A phenylalanine sits in a loop of the target, Modifier of suppressor tRNAs, beside a stretch of strands rich in hydrophobic side chains and bordered by lysines. A nanobody binds here in the model. All structures and binding effects described below come from prediction, not measurement.

The target, possibly one domain of the protein: MYDVKRVIEICEEAYEKVEVVDMGNYTKIKTFYTKVCFFDEPCEMVCEYIVGVMESGIVVTRFKDKRMMVFKTIEEFSYWVGA

The starting nanobody, numbered sequentially along its chain: QVQLVESGGGLVQPGGSLRLSCAASGFTFSDNNMNWYRQVPGQGLEWVTSISYDGGTTYADSVKGRFTVSRDNPKSTVSLQMNSLKPEDTGVYYCMANNDYDPDSWHWGQGTQVTVSS

Predicted starting complex, target first:
């Protein structure tokens, strides 16, 4: 079992905003950044990644991209986040 | 409350068949693509197949010609017919829903075990 709190902490440190939902058998983490609009005013927050902390791995998809990354350890996930 | 519940897994001999189902609730099923992934023992998740909201299908090379994905929008279900099963197909199969334009539409099921062994 993955240490879900550590994964959330990594996301909170790396991304402007996260939303966490307990789905029962896995944890879903949505990450966001602020889109800057005309005249440098913030316009809206946009979802960047969707992270699933599952028994089988840490699954990451980029919003609008059907490709999926799977990390088998928190260390691999953390390295990817910092890259 | 969103739910995806997989069923239909089991133990089967090589060459056999299984049909998996995924029952969806709590979101607009017909607006979403549906996907099957599997967790192979000792490995992470592997994409298996997808069926788009409009019915288009795609398959991983390892399952083409053996697996068929289908959806029943009135019943809010997606099914995976698995034929000519091999030991390499052993794993936990997960149903996943997504809409490319709505991050809140991204959901995972709890999984169903498929074991192919003689």

That phenylalanine is the target's Phe63, met by Pro103 and Trp106 of the binder's CDR3 loop. The binder's framework also contributes, with Tyr37, Leu45 and Trp108 lying against the target's Met68, Val59 and Met54, among others. Each candidate is built from the best design so far, the incumbent, and compared with it.

The first candidate changes Asn33 to Thr in CDR1, with Asn99 to Leu and Asp100 to Ser in CDR3. The predicted effect is weaker binding. The original residues only graze the target's loop at Phe63, Lys64 and Lys66. The candidate has no reliable placement on the target, so its contacts cannot be read, and no single change can be blamed.

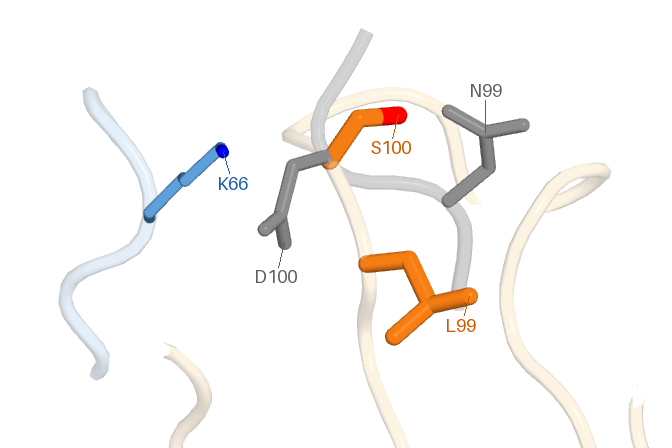
Asp100 to Ser and Asn99 to Leu near the target's Lys66, with old side chains gray, new ones orange and target residues blue. Here and below, any dashes link polar atoms that lie close in one sampled model; the discussion ignores those that don't recur across predictions.

With Tyr101 to Gly in CDR3, the binder is predicted to bind less strongly than the incumbent. The tyrosine merely brushes the target's Phe63, yet without it the docking becomes uncertain. So small a contact hardly explains the result; glycine may leave the loop too flexible.

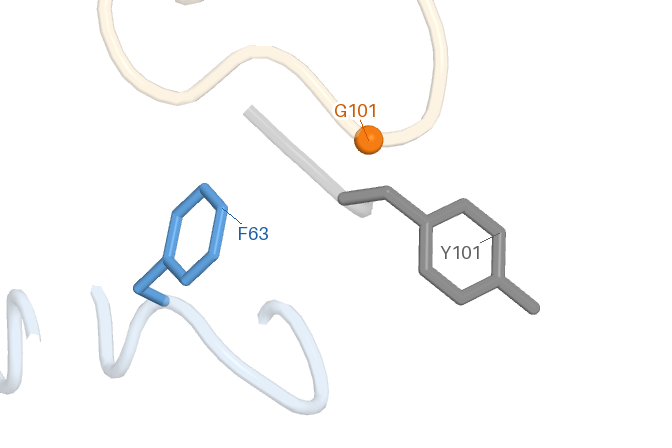
Tyr101 to Gly beside the target's Phe63.

For Asn99 to Trp, Pro103 to Met and Trp106 to Asn together, predicted binding moves downward. Asn99 is peripheral, but Pro103 rests on the target's Cys47 and Phe63, while Trp106 covers Ile50, Thr61 and Phe63 and makes a backbone hydrogen bond to Lys28. No dependable complex emerges. Replacing both hydrophobic rings is a plausible cause, though the changes are not separated.

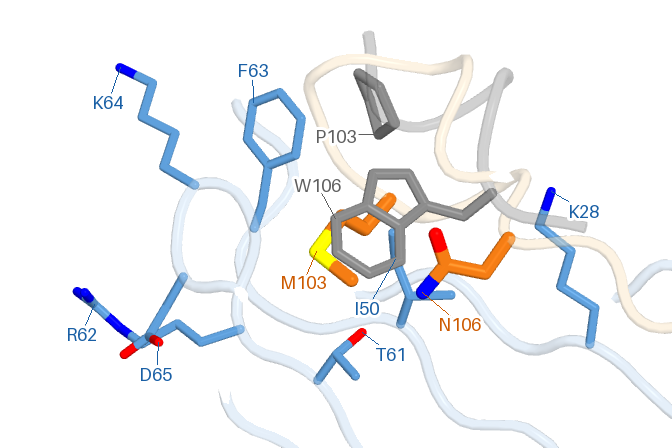
Trp106 to Asn and Pro103 to Met, overlaid on the earlier pose near the target's Lys28, Ile50, Thr61 and Phe63.

Carrying Asp104 to Gly in CDR3, the binder is expected to interact more weakly than the incumbent. The aspartate forms a salt bridge with the target's Lys30, although it also lies near the like-charged Glu19. Glycine removes both attraction and repulsion, and the model finds no convincing fit, suggesting that the aspartate is useful on balance.

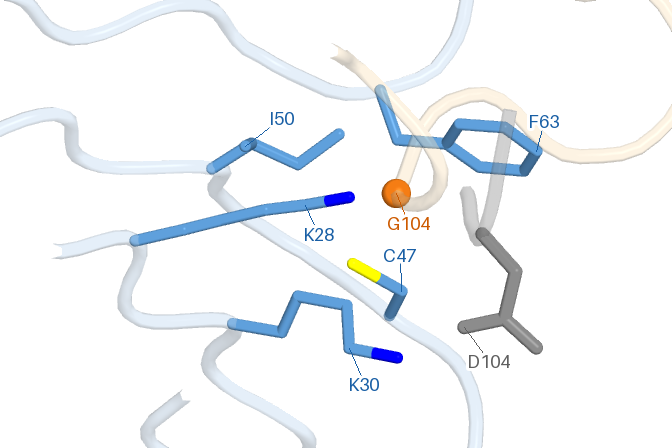
Asp104 to Gly, overlaid on the earlier pose near the target's Lys28, Lys30 and Phe63.

The expected effect of combining Asp100 to Pro, Tyr101 to Phe and Pro103 to Gln is that binding weakens. The first two positions barely reach the target, whereas Pro103 lies against its Cys47 and Phe63. The new arrangement is unresolved. Moving a proline may reshape CDR3, and polar glutamine seems a poor match for that greasy patch.

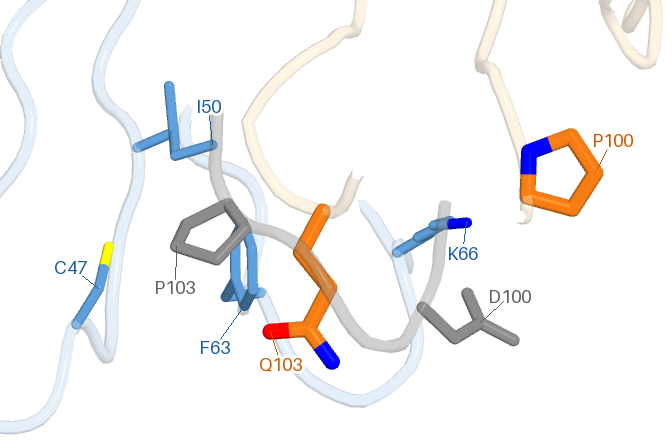
Pro103 to Gln and Asp100 to Pro near the target's Cys47, Ile50, Phe63 and Lys66.

The candidate with Asp102 to Glu in CDR3 binds less strongly than the incumbent in the model. The aspartate only skims the target's Phe63, and glutamate keeps its charge while adding a methylene group. Even so, the binder cannot be placed with confidence, which the contacts do not explain.

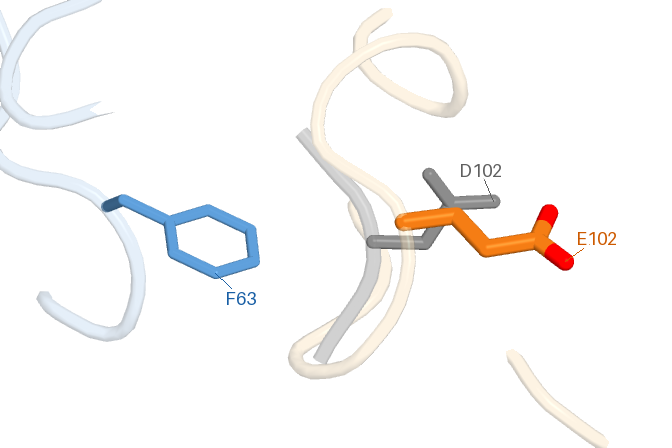
Asp102 to Glu beside the target's Phe63.

For Asp104 to Gln, the direction of predicted binding is downward. Glutamine can hydrogen-bond but cannot reproduce the salt bridge to the target's Lys30, and again no trustworthy pose appears. Since both glycine and glutamine fare worse, the negative charge is probably what matters here.

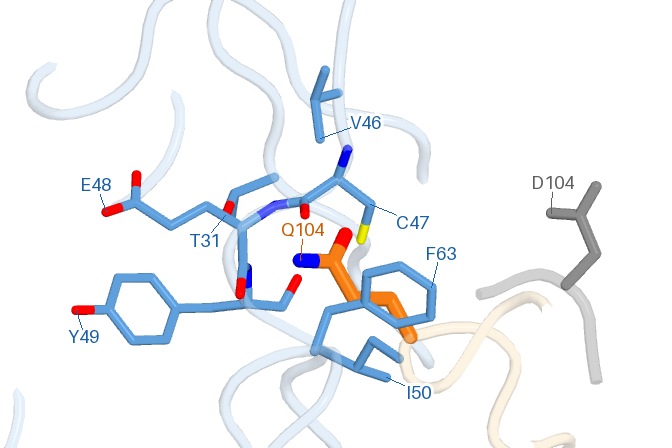
Asp104 to Gln, overlaid on the earlier pose near the target's Cys47, Glu48, Ile50 and Phe63.

Carrying Asp100 to His, Tyr101 to Phe and Asp102 to Glu, the binder forms a weaker computed interaction than the incumbent. The original residues sit at the fringe of the target's Phe63, and their replacements yield no settled complex. Glu102 is already unfavorable alone, so this says little about the other two changes.

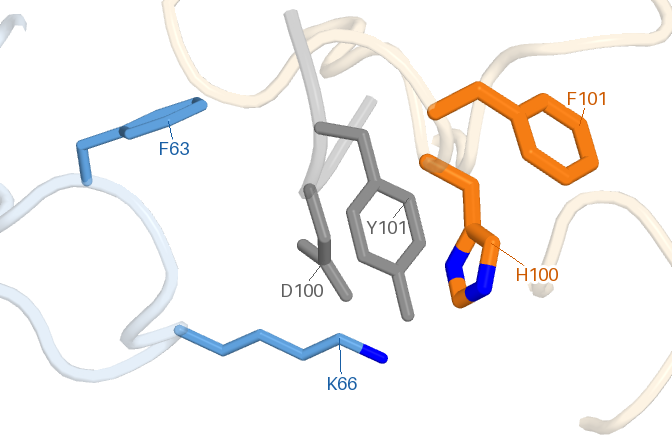
Asp100 to His and Tyr101 to Phe, overlaid on the earlier pose near the target's Phe63 and Lys66.

For Asn33 to Asp in CDR1, the predicted effect is stronger binding. The asparagine hardly touches the target's Lys66, whereas aspartate, almost identical in shape but negatively charged, forms a salt bridge with it. Elsewhere, the binder's Trp106 gains packing against the target's Lys28, Gly52 and Val59, while Leu45 loses Val59. The new charge pair may help seat the whole interface. This candidate becomes the incumbent.

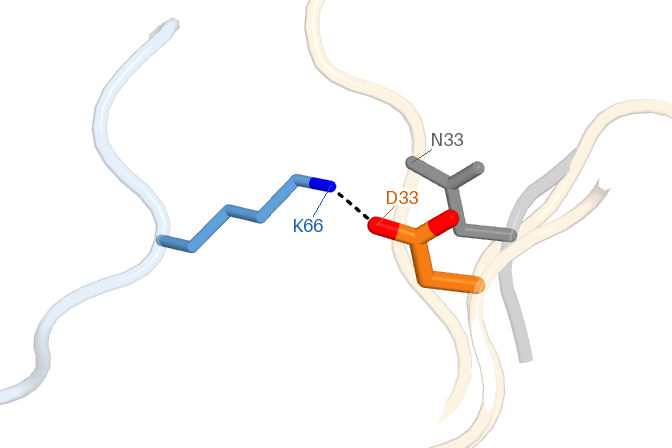
Asn33 to Asp beside the target's Lys66.

With Pro103 to Tyr, the binder is predicted to bind far less strongly than the incumbent. The proline here nestles against the target's Cys47, Ile50 and Phe63, with a backbone hydrogen bond to Lys28. Tyrosine leaves the docking in doubt, perhaps because it gives up proline's compact shape and backbone constraint.

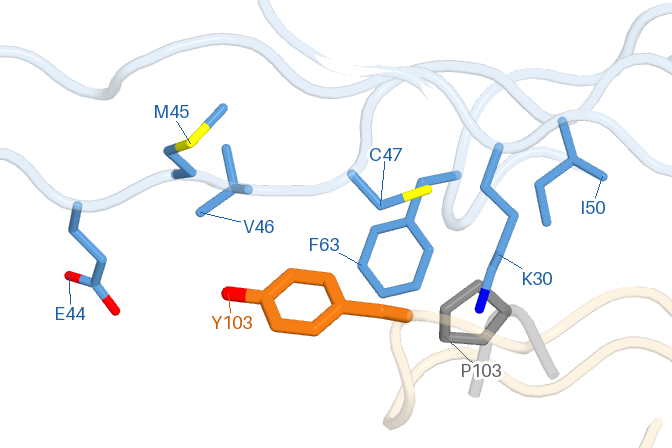
Pro103 to Tyr among the target's Lys30, Cys47, Ile50 and Phe63.

For His107 to Trp in CDR3, predicted binding moves sharply upward. Both side chains only graze the target's Met23, Tyr26 and Lys28. The binder even loses the Asp33 salt bridge, along with packing of Tyr94 on the target's Met54 and of Trp106 on Thr61. The contacts do not account for the gain, though the larger ring might steady the loop. Trp107 joins Asp33 in the new incumbent.

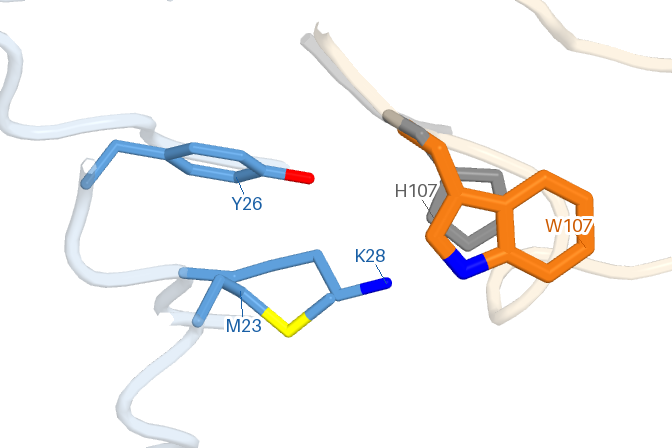
His107 to Trp near the target's Met23, Tyr26 and Lys28.

Carrying Tyr101 to Ile, Asp102 to Asn and Trp106 to Asp, the binder has a much weaker predicted interaction. The first two positions are marginal contacts, but Trp106 now spans the target's Tyr26, Lys28, Ile50, Gly52 and Val59 and hydrogen-bonds to Thr61. No credible pose remains. A small, charged side chain on this largely nonpolar surface is the leading suspect, though it is not tested alone.

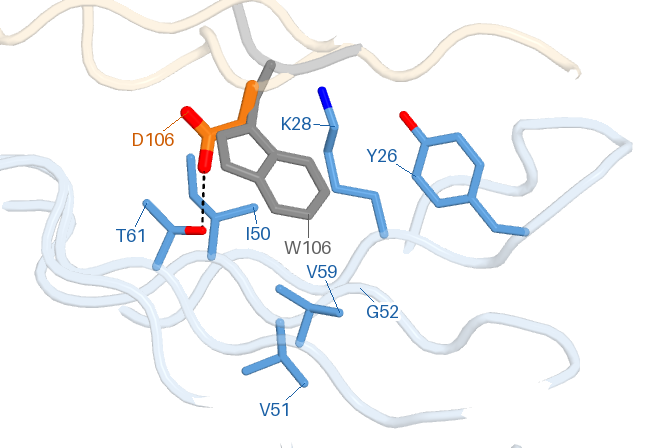
Trp106 to Asp amid the target's Tyr26, Lys28, Ile50, Val59 and Thr61.

With Ser52 to Thr in CDR2, Pro103 to Ile and Trp107 back to His, the computed effect is far weaker binding. Ser52 makes no lasting contact, Pro103 sits on the target's Cys47 and Phe63, and Trp107 lightly touches the Tyr26 region. The candidate's placement is uncertain. Undoing the favorable tryptophan could explain much of the loss, so the isoleucine's share is unknown.

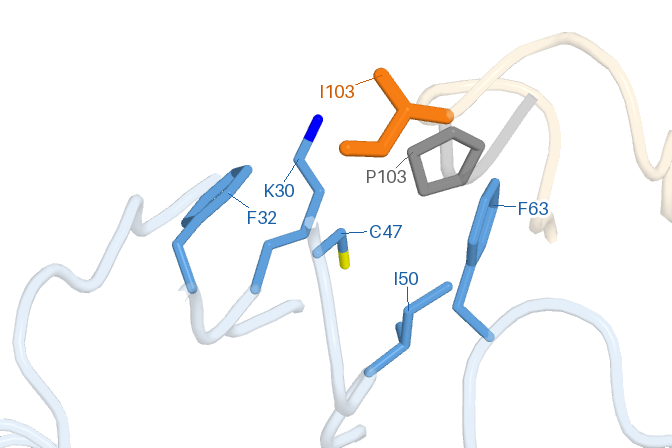
Pro103 to Ile near the target's Cys47, Ile50 and Phe63.

With Asn98 to Asp, Asp100 to Tyr and Ser105 to Gly, all in CDR3, the binder is expected to bind more strongly than the incumbent. Asn98 has no steady partner, but Asp98 forms a salt bridge with the target's Lys66. That lysine also regains the binder's Asp33 and hydrogen-bonds to its Asn35, while the binder's Leu45 loses the target's Ser56. Tyr100 packs against the target's Lys64, as the aspartate does in the incumbent, and position 105 stays out of contact. The polar cluster around Lys66 is an appealing explanation, but the credit cannot be divided. All three changes enter the incumbent.

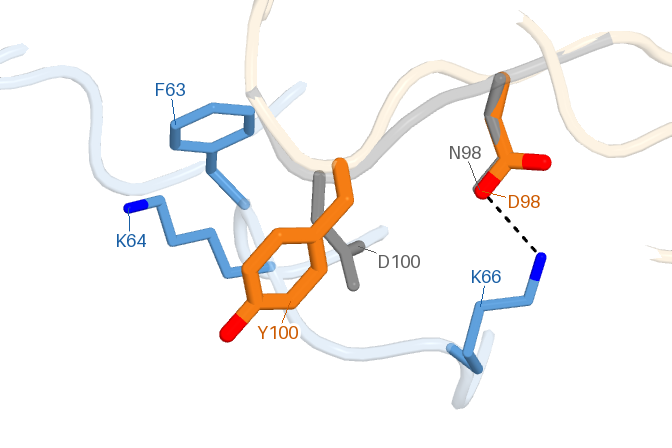
Asp100 to Tyr and Asn98 to Asp near the target's Phe63, Lys64 and Lys66.

For Asp102 to Leu, Trp106 to Gln and Trp107 to Val, the predicted direction is steeply downward. Gln106 keeps the hydrogen bonds to the target's Lys28 and Thr61 but none of the tryptophan's packing. Val107 packs on the target's Met23, and Leu102 makes no steady contact. Despite some gains elsewhere, the binder's Asp33 and Asn35 let go of Lys66, and its Tyr100 leaves Lys64. Hydrogen bonds seem unable to replace a broad aromatic surface, although the other changes may contribute.

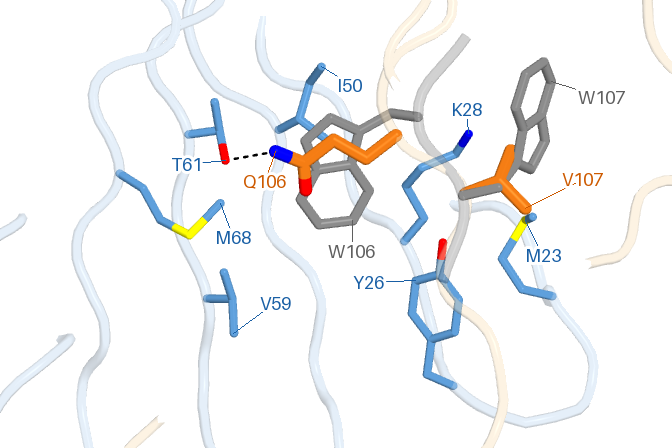
Trp106 to Gln and Trp107 to Val near the target's Met23, Tyr26, Lys28, Ile50 and Thr61.

Carrying Pro103 to Val alone, the binder forms a far weaker modelled interaction than the incumbent. Valine packs on the target's Cys47 and Phe63 just as proline does. The binder's Asn35 loses its bond to Lys66, while its Tyr94 and Trp106 gain packing. With the local contacts preserved, the result suggests that proline's hold on the backbone matters, a reading consistent with every replacement tried here.

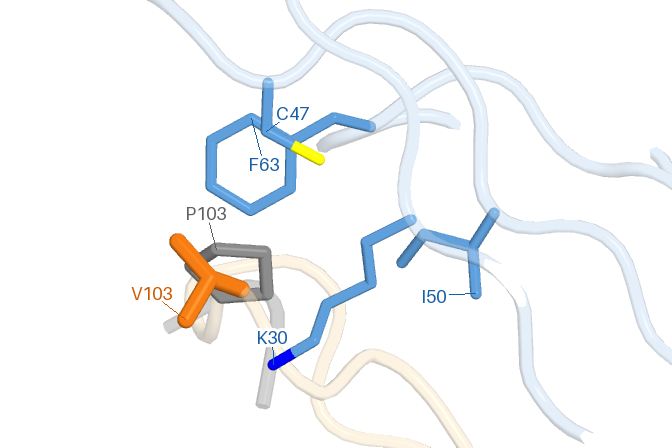
Pro103 to Val against the target's Cys47 and Phe63.

The predicted effect of Tyr100 to Val is much weaker binding. Tyrosine lies against the target's Lys64, whereas valine loses that contact and only brushes Lys66. Some packing appears elsewhere, but the binder's Asn35 loses Lys66, Pro103 loses Cys47 and Trp106 loses Tyr26. Short, branched valine probably cannot stand in for a ring that can lie along the lysine's hydrocarbon chain.

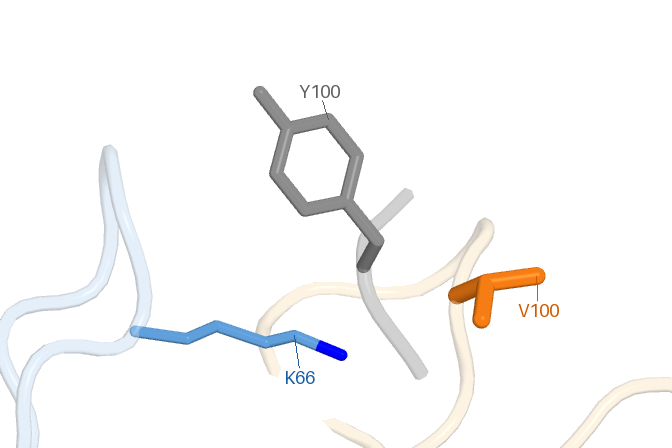
Tyr100 to Val near the target's Lys66, with the earlier binder overlaid on the new pose.

The best design overall carries Asn33 to Asp, Asn98 to Asp, Asp100 to Tyr, Ser105 to Gly and His107 to Trp. It is predicted to bind far better than the start, with a confidently modelled interface.

Its sequence: QVQLVESGGGLVQPGGSLRLSCAASGFTFSDNDMNWYRQVPGQGLEWVTSISYDGGTTYADSVKGRFTVSRDNPKSTVSLQMNSLKPEDTGVYYCMADNYYDPDGWWWGQGTQVTVSS

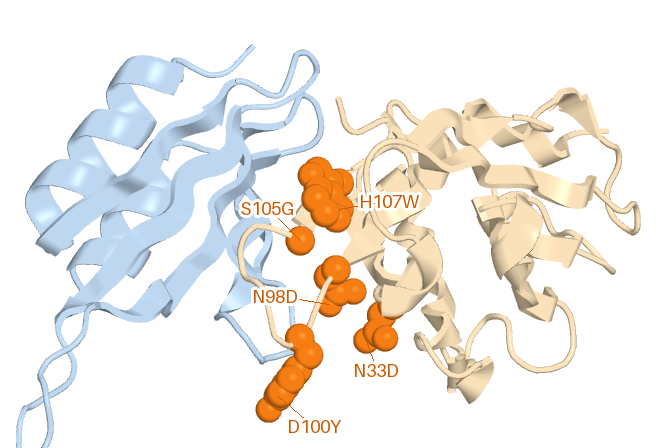
The final complex, with the target pale blue, the binder pale orange and side chains that differ from the start as orange spheres.

Against this target, the predictions favor a hydrophobic center with acidic partners for the nearby lysines. The binder's Trp106 supplies a broad ring over the target's Ile50, Gly52 and Val59, and Pro103 fits against Cys47 and Phe63. The framework extends that surface, with Trp108 on the target's Tyr26 and Met54, Tyr37 on Met68 and Leu45 on Val70, though these positions are never varied. At the edges, Asp104 pairs with the target's Lys30, and Asp33 and Asp98, joined by Asn35, surround Lys66. Tyrosine is preferred to valine at binder position 100, against Lys64, and tryptophan to histidine at 107, for reasons the contacts leave open.

The predictions discourage replacing Pro103, neutralizing Asp104, or putting a smaller polar residue in place of Trp106, though that last change is seen only in combinations. They also caution against treating lightly touching residues as free to change, since Tyr101 to Gly and Asp102 to Glu each weaken computed binding on their own.